# Shaping a minibinder against a bacterial Trm112 family protein

A methionine, with its long, flexible, sulfur-bearing side chain, sits in a largely hydrophobic loop of the target, a bacterial Trm112 family protein. Nearby lie a short helix carrying leucine and isoleucine, and several aspartates.

Target sequence: MGNVNLDKDLLAILCCPETKQAVHLADEPLIERLNDQVARGELRNKAGQPVKEKLDGGLIRADRKILYPVRDDIPVMLIDEGIPLEPYL

Starting binder, 78 residues: SLAELKKEYIEIARDIIWNILQEYARDRRIGERHREAALEALDELSDSEELSREVRRIFRLMRRLILKIIERARRRAQ

The predicted pose of the binder on its target:
């Protein structure tokens, strides 16, 4: 995630829009694994839609069950665009 | 206490941000109306003299984020 450039104060107050749990920057190996799934057309978001765009990074929820994509330094904090992580851990 | 007031304002800011984002995601085809509403909310939050400088800074950061998210969503809707 060398390109995630978010203000630290903003990151500290962001939370899951569904559960209000804290979020943290995901590590690079996880993002690479998810991007492999994006390239193969196999990554699905919570709405069941294929994730077609490569992730620049992600915000992982504290319980590690959901990741919200970060693209162009924009955290996509939309409930339906969250990525359930269980199938890919 | 002052710390408790800051926490309450941060929770309000989060709720406003989340509501705007969810509403915009549901109604991308009516983007102009949602854009106008989001801009009005962001301006009001960023300029509120009833809030401390720290809280206003947080609202300004959130305003910038919301505008980026709206613009990205508009580009994808094309």

All structures and outcomes here are computed, and none has been checked by experiment. Each variant is made from the best design so far, called the reference, and compared with it. Mutations are always in the binder, and target residues are identified as such.

## L65F and I66V

Both mutations lie in helix 3. The starting design cannot be placed reliably on the target, so the old contacts are unknown. The pair is expected to help and becomes the reference. F65 rests against target L6, L10 and P75, while V66 makes no lasting contact. The aromatic ring plausibly fills a hydrophobic patch, although neither mutation is tested alone.

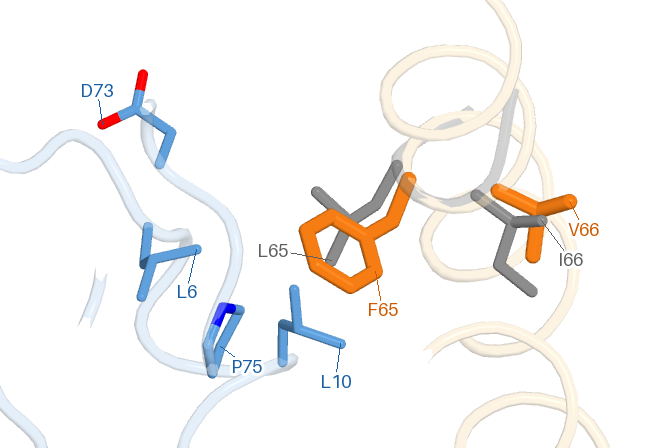
L65F and I66V near target L6, L10, D73 and P75, with the old binder laid onto the new pose, old side chains gray, new ones orange and target residues blue. The close-ups each come from a single predicted structure, whose polar contacts are dashed; the discussion ignores those that don't recur across predictions.

## W18H

In helix 1, W18 lies against target L14, C15, P17 and M77. Histidine here is expected to help greatly, and it is kept. H18 touches target C15 and hydrogen-bonds to its backbone, while binder Q22 gains packing and a backbone hydrogen bond with target M77. The smaller ring probably supplies a well-placed polar group and lets its neighbor approach.

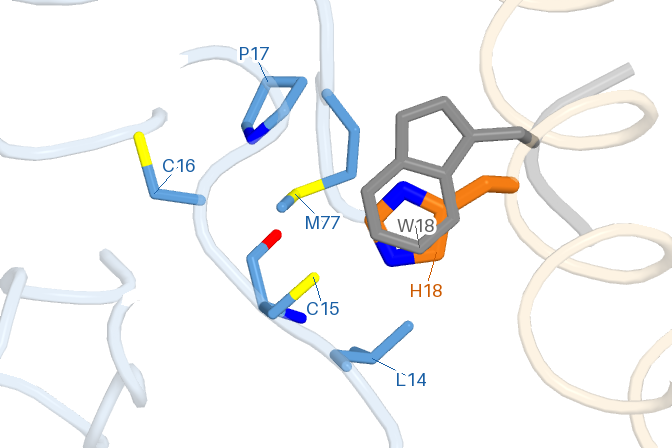
W18H beside target L14, C15, P17 and M77.

## L21A and A25T

Further along helix 1, L21 touches target M77 and A25 touches target L78. Changing both is expected to hurt badly, so the reference stands. The binder no longer settles into a reliable position. Lost hydrophobic bulk at 21 or crowding by threonine at 25 could be responsible.

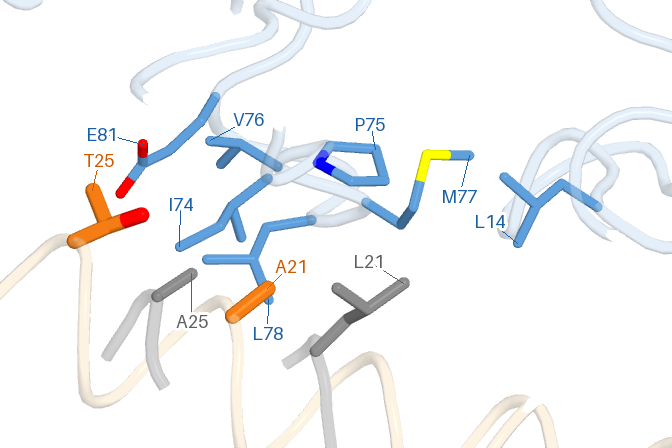
L21A and A25T beside target I74, P75, M77 and L78.

## I69H

I69, in helix 3, packs against target I74. Histidine is expected to hurt and is not kept. H69 touches target I74 and L78 and hydrogen-bonds to the backbone of target M77, but the binder shifts. Despite gains that include a salt bridge from D15 to target K20, L21 and Q22 lose their packing with target M77, and Y24 leaves target I74. The new contacts apparently do not repay those losses.

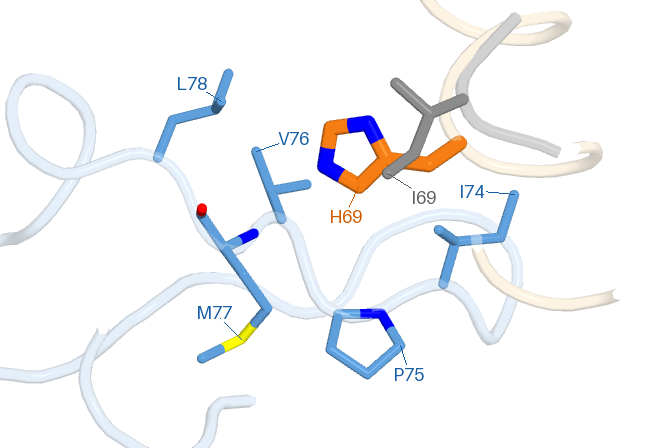
I69H near target I74, M77 and L78, with the old binder laid onto the new pose.

## L21A

This variant shortens only L21, the partner of target M77. The mutation is expected to hurt severely and is discarded. Again no dependable binding position emerges, so A25T is not needed to explain the earlier loss. Leucine seems to act as a hydrophobic anchor.

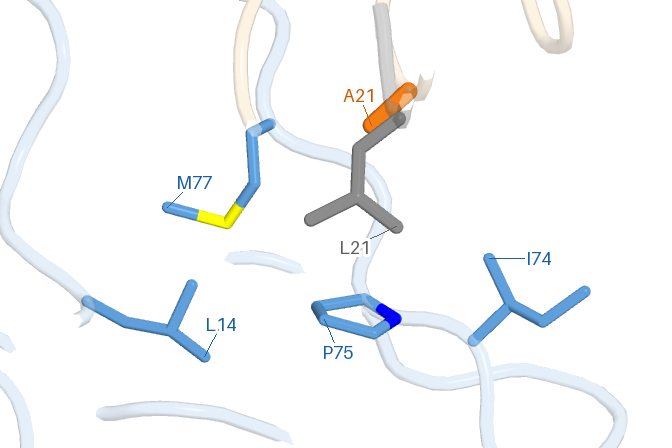
L21A near target L14, I74, P75 and M77.

## L61V and I69F

In helix 3, L61 contacts target D7, D9 and L10, and I69 contacts target I74. Together the replacements are expected to hurt greatly, leaving the reference unchanged. V61 loses target D7, while F69 retains target I74. Some contacts form elsewhere, but F65 loses target L6, and R72 loses both target I74 and its salt bridge to target D72. Helix 3 may sit less well, through either mutation or both.

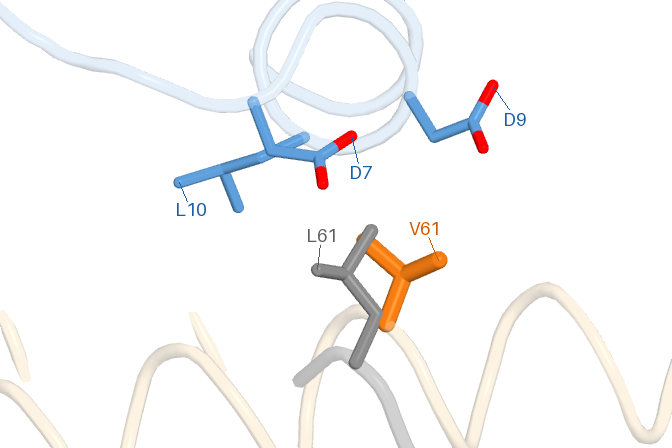
L61V beside target D7, D9 and L10.

## L21V

Valine replaces the leucine that meets target M77. This is expected to hurt a great deal, and leucine stays. V21 still touches target M77, so the contacts alone do not explain the result. Valine is shorter and less favorable in helices; taken with alanine, it suggests that the position needs leucine's reach.

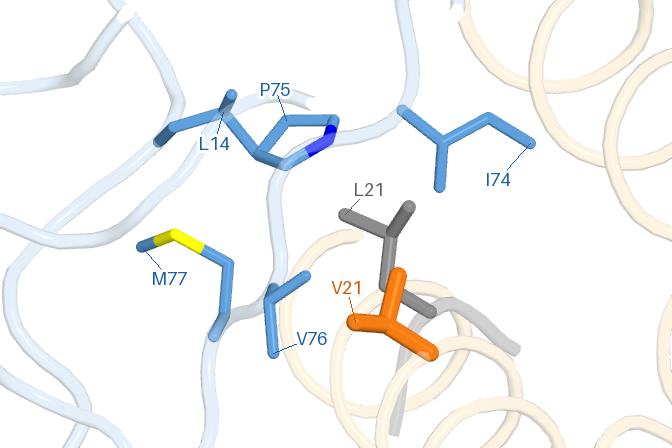
L21V near target L14, I74, P75 and M77.

## H18S

H18 packs against target C15 and hydrogen-bonds to its backbone. Serine is expected to hurt sharply and is dropped. S18 has no persistent contact, and Q22 loses both its hydrogen bond and its packing with target M77. Although serine can form hydrogen bonds, it is probably too short to span this gap.

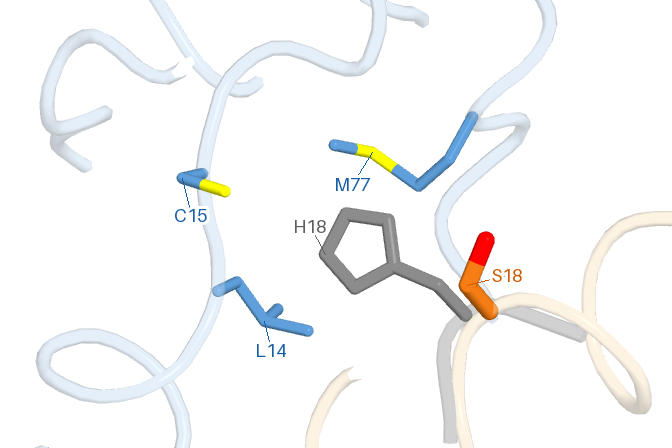
H18S near target L14, C15 and M77.

## E49P, L61A, M62S and I70A

L61 touches target D7, D9 and L10, and M62 touches target I13. Loop residue E49 and helix 3 residue I70 have no stable partner on the target. The combination is expected to help, and all four mutations enter the reference.

A61 and S62 only graze the target, and P49 and A70 remain out of steady contact. Binder I10, I17 and R57 now meet target I13, L10 and D9, respectively, while Q22 loses its packing with target M77. Smaller side chains may let other residues settle closer, but no single mutation can be credited.

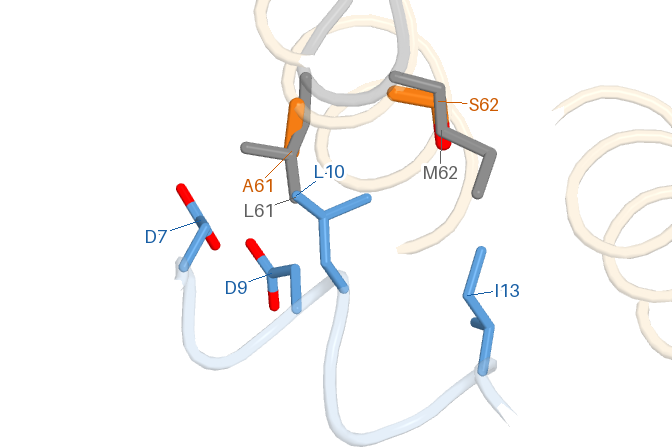
L61A and M62S near target D7, D9, L10 and I13.

## H18D, Q22M, R28A and I69T

In the reference, H18 and Q22 hydrogen-bond to the backbone of target C15 and M77, respectively. Loop residue R28 brushes target E53, and I69 lies against target I74. This set is expected to hurt and is not carried forward. D18, M22 and T69 make only glancing contacts, and A28 makes no steady one. Losing both hydrogen bonds probably contributes, despite some new packing elsewhere.

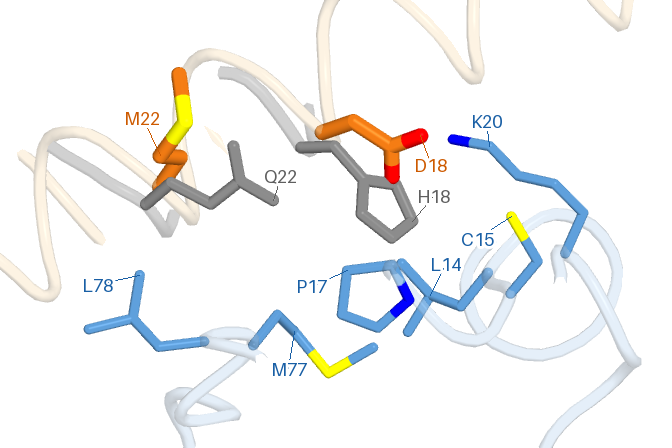
H18D and Q22M near target C15, K20, M77 and L78.

## I17V and L45F

I17, in helix 1, touches target L10, whereas L45, in helix 2, makes no lasting target contact. The two changes are expected to help, giving a new reference. V17 keeps target L10, F45 stays off the interface, and K68 loses a hydrogen bond to the backbone of target N5. These contacts do not account for the gain.

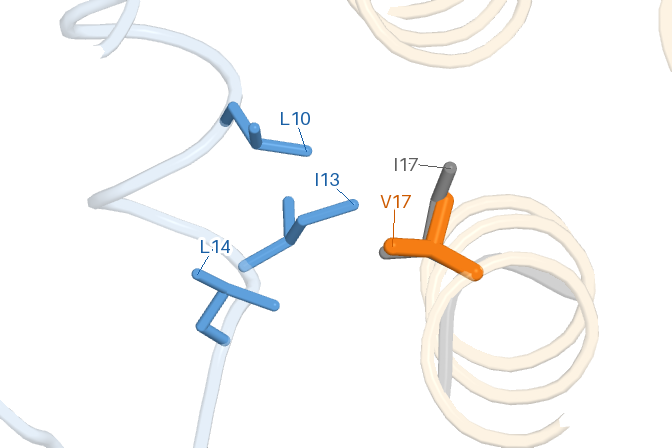
I17V beside target L10, I13 and L14.

## L42F, A61L, S62M and F65L

L42, in helix 2, has no steady target partner, and A61 and S62 only skim the surface. F65 packs against target L6, L10 and P75. The variant is expected to hurt heavily and is set aside. L61 reaches target D7, M62 reaches target I13, and F42 finds no partner, while L65 merely brushes target L10 and D73. Salt bridges form, but V17, H18 and R57 each lose packing. Removing the ring at 65 is a plausible cause, though it is not isolated.

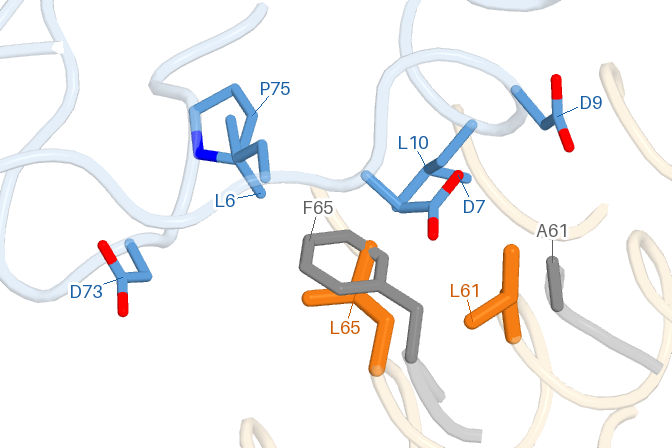
F65L and A61L near target L6, D7, L10 and P75.

## V17I and Y24S

Along helix 1, V17 contacts target L10 and Y24 contacts target I74. These mutations are expected to hurt markedly, so neither is adopted. I17 still meets target L10, but both S24 and R72 lose target I74, while K68 and R72 gain polar contacts. Since isoleucine at 17 served in earlier references, the missing tyrosine ring is the likelier main cause, although both changes may contribute.

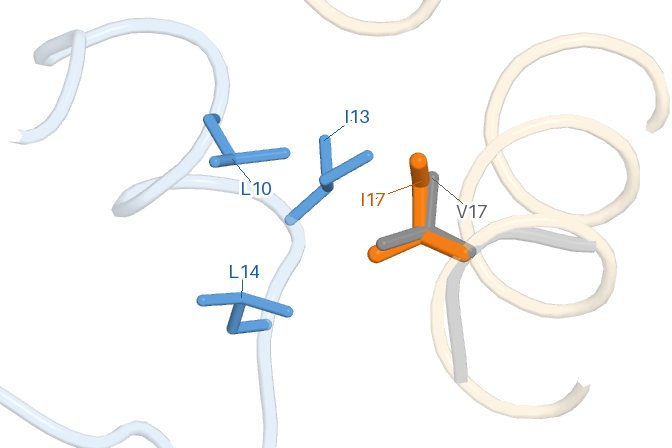
V17I beside target L10, I13 and L14.

## N19G

N19 sits in helix 1 without a stable target contact. Glycine is expected to make little difference, and the reference is retained. G19 likewise has no partner, which probably explains the tolerance, even though glycine generally destabilizes helices.

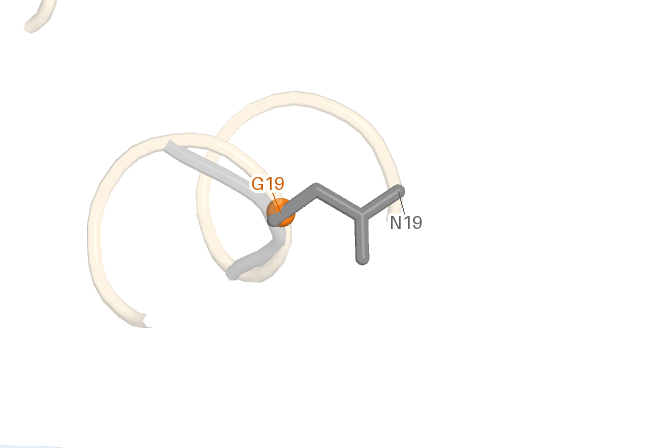
N19G, with no target residue close enough to be drawn.

## D27K and L42F

Neither D27 in helix 1 nor L42 in helix 2 contacts the target consistently. The pair is expected neither to help nor to hurt appreciably, and it is not kept. Both new side chains stay off the interface. K68 gains a backbone hydrogen bond with target N5 and a salt bridge with target D73, with no evident benefit. The result also suggests that L42F was not the main problem in its earlier combination.

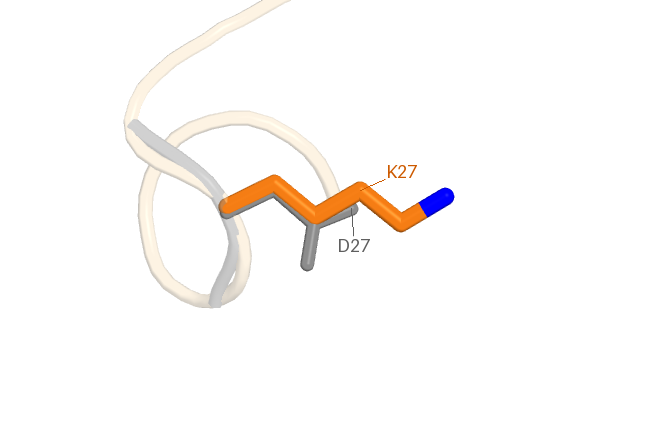
D27K, with no target residue near enough to appear.

## H18N, R26M, R64K and R72N

H18 touches target L14, C15 and M77, and R26 touches target L78. R64 and R72 form salt bridges with target D7 and D72, respectively. Replacing all four is expected to hurt greatly, and the reference holds. N18 only grazes target L14 and C15, without histidine's backbone hydrogen bond. M26 keeps target L78, K64 has no steady contact, and N72 retains only target I74. The lost polar interactions probably matter, but their shares cannot be separated.

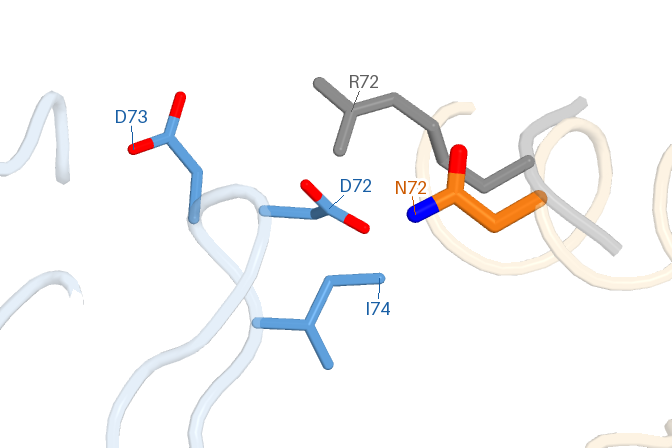
R72N beside target D72, D73 and I74.

## The accumulated mutations

The best design overall is the reference established by I17V and L45F, which also carries W18H, E49P, L61A, M62S, L65F, I66V and I70A. Together these are expected to help greatly relative to the start, and the interface is predicted with confidence.

Final sequence: SLAELKKEYIEIARDIVHNILQEYARDRRIGERHREAALEALDEFSDSPELSREVRRIFRASRRFVLKIAERARRRAQ

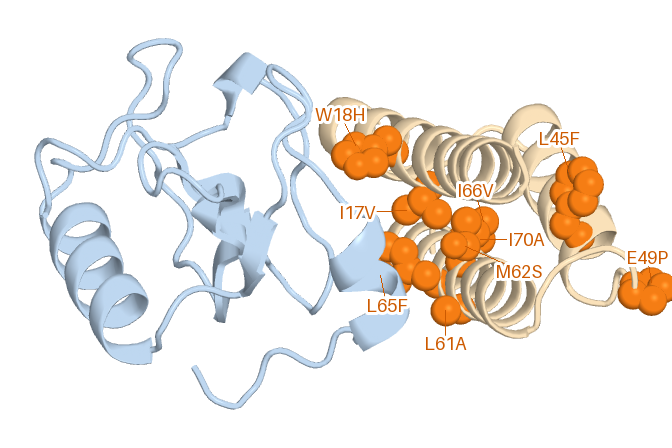
The whole final complex, with the target pale blue, the binder pale orange and side chains that differ from the start shown as orange spheres.

## What this target wants from a binder

The predictions favor hydrophobic packing from helices 1 and 3, supported by hydrogen bonds to the target's backbone. Single mutations give the clearest evidence. Position 18 favors histidine, bonded to target C15, over bulky tryptophan or short serine. Position 21 favors leucine against target M77 over alanine or valine, and position 69 favors isoleucine against target I74 over histidine.

Combined mutations suggest, less firmly, phenylalanine at 65 against target L6, L10 and P75, tyrosine at 24 against target I74, and glutamine at 22 for the backbone of target M77. They also point to small residues at 61 and 62, and to arginines at 64 and 72 facing target D7 and D72.

The predictions disfavor trimming the hydrophobic anchors or giving up their packing for extra salt bridges, which appear in several variants that fare no better than their reference.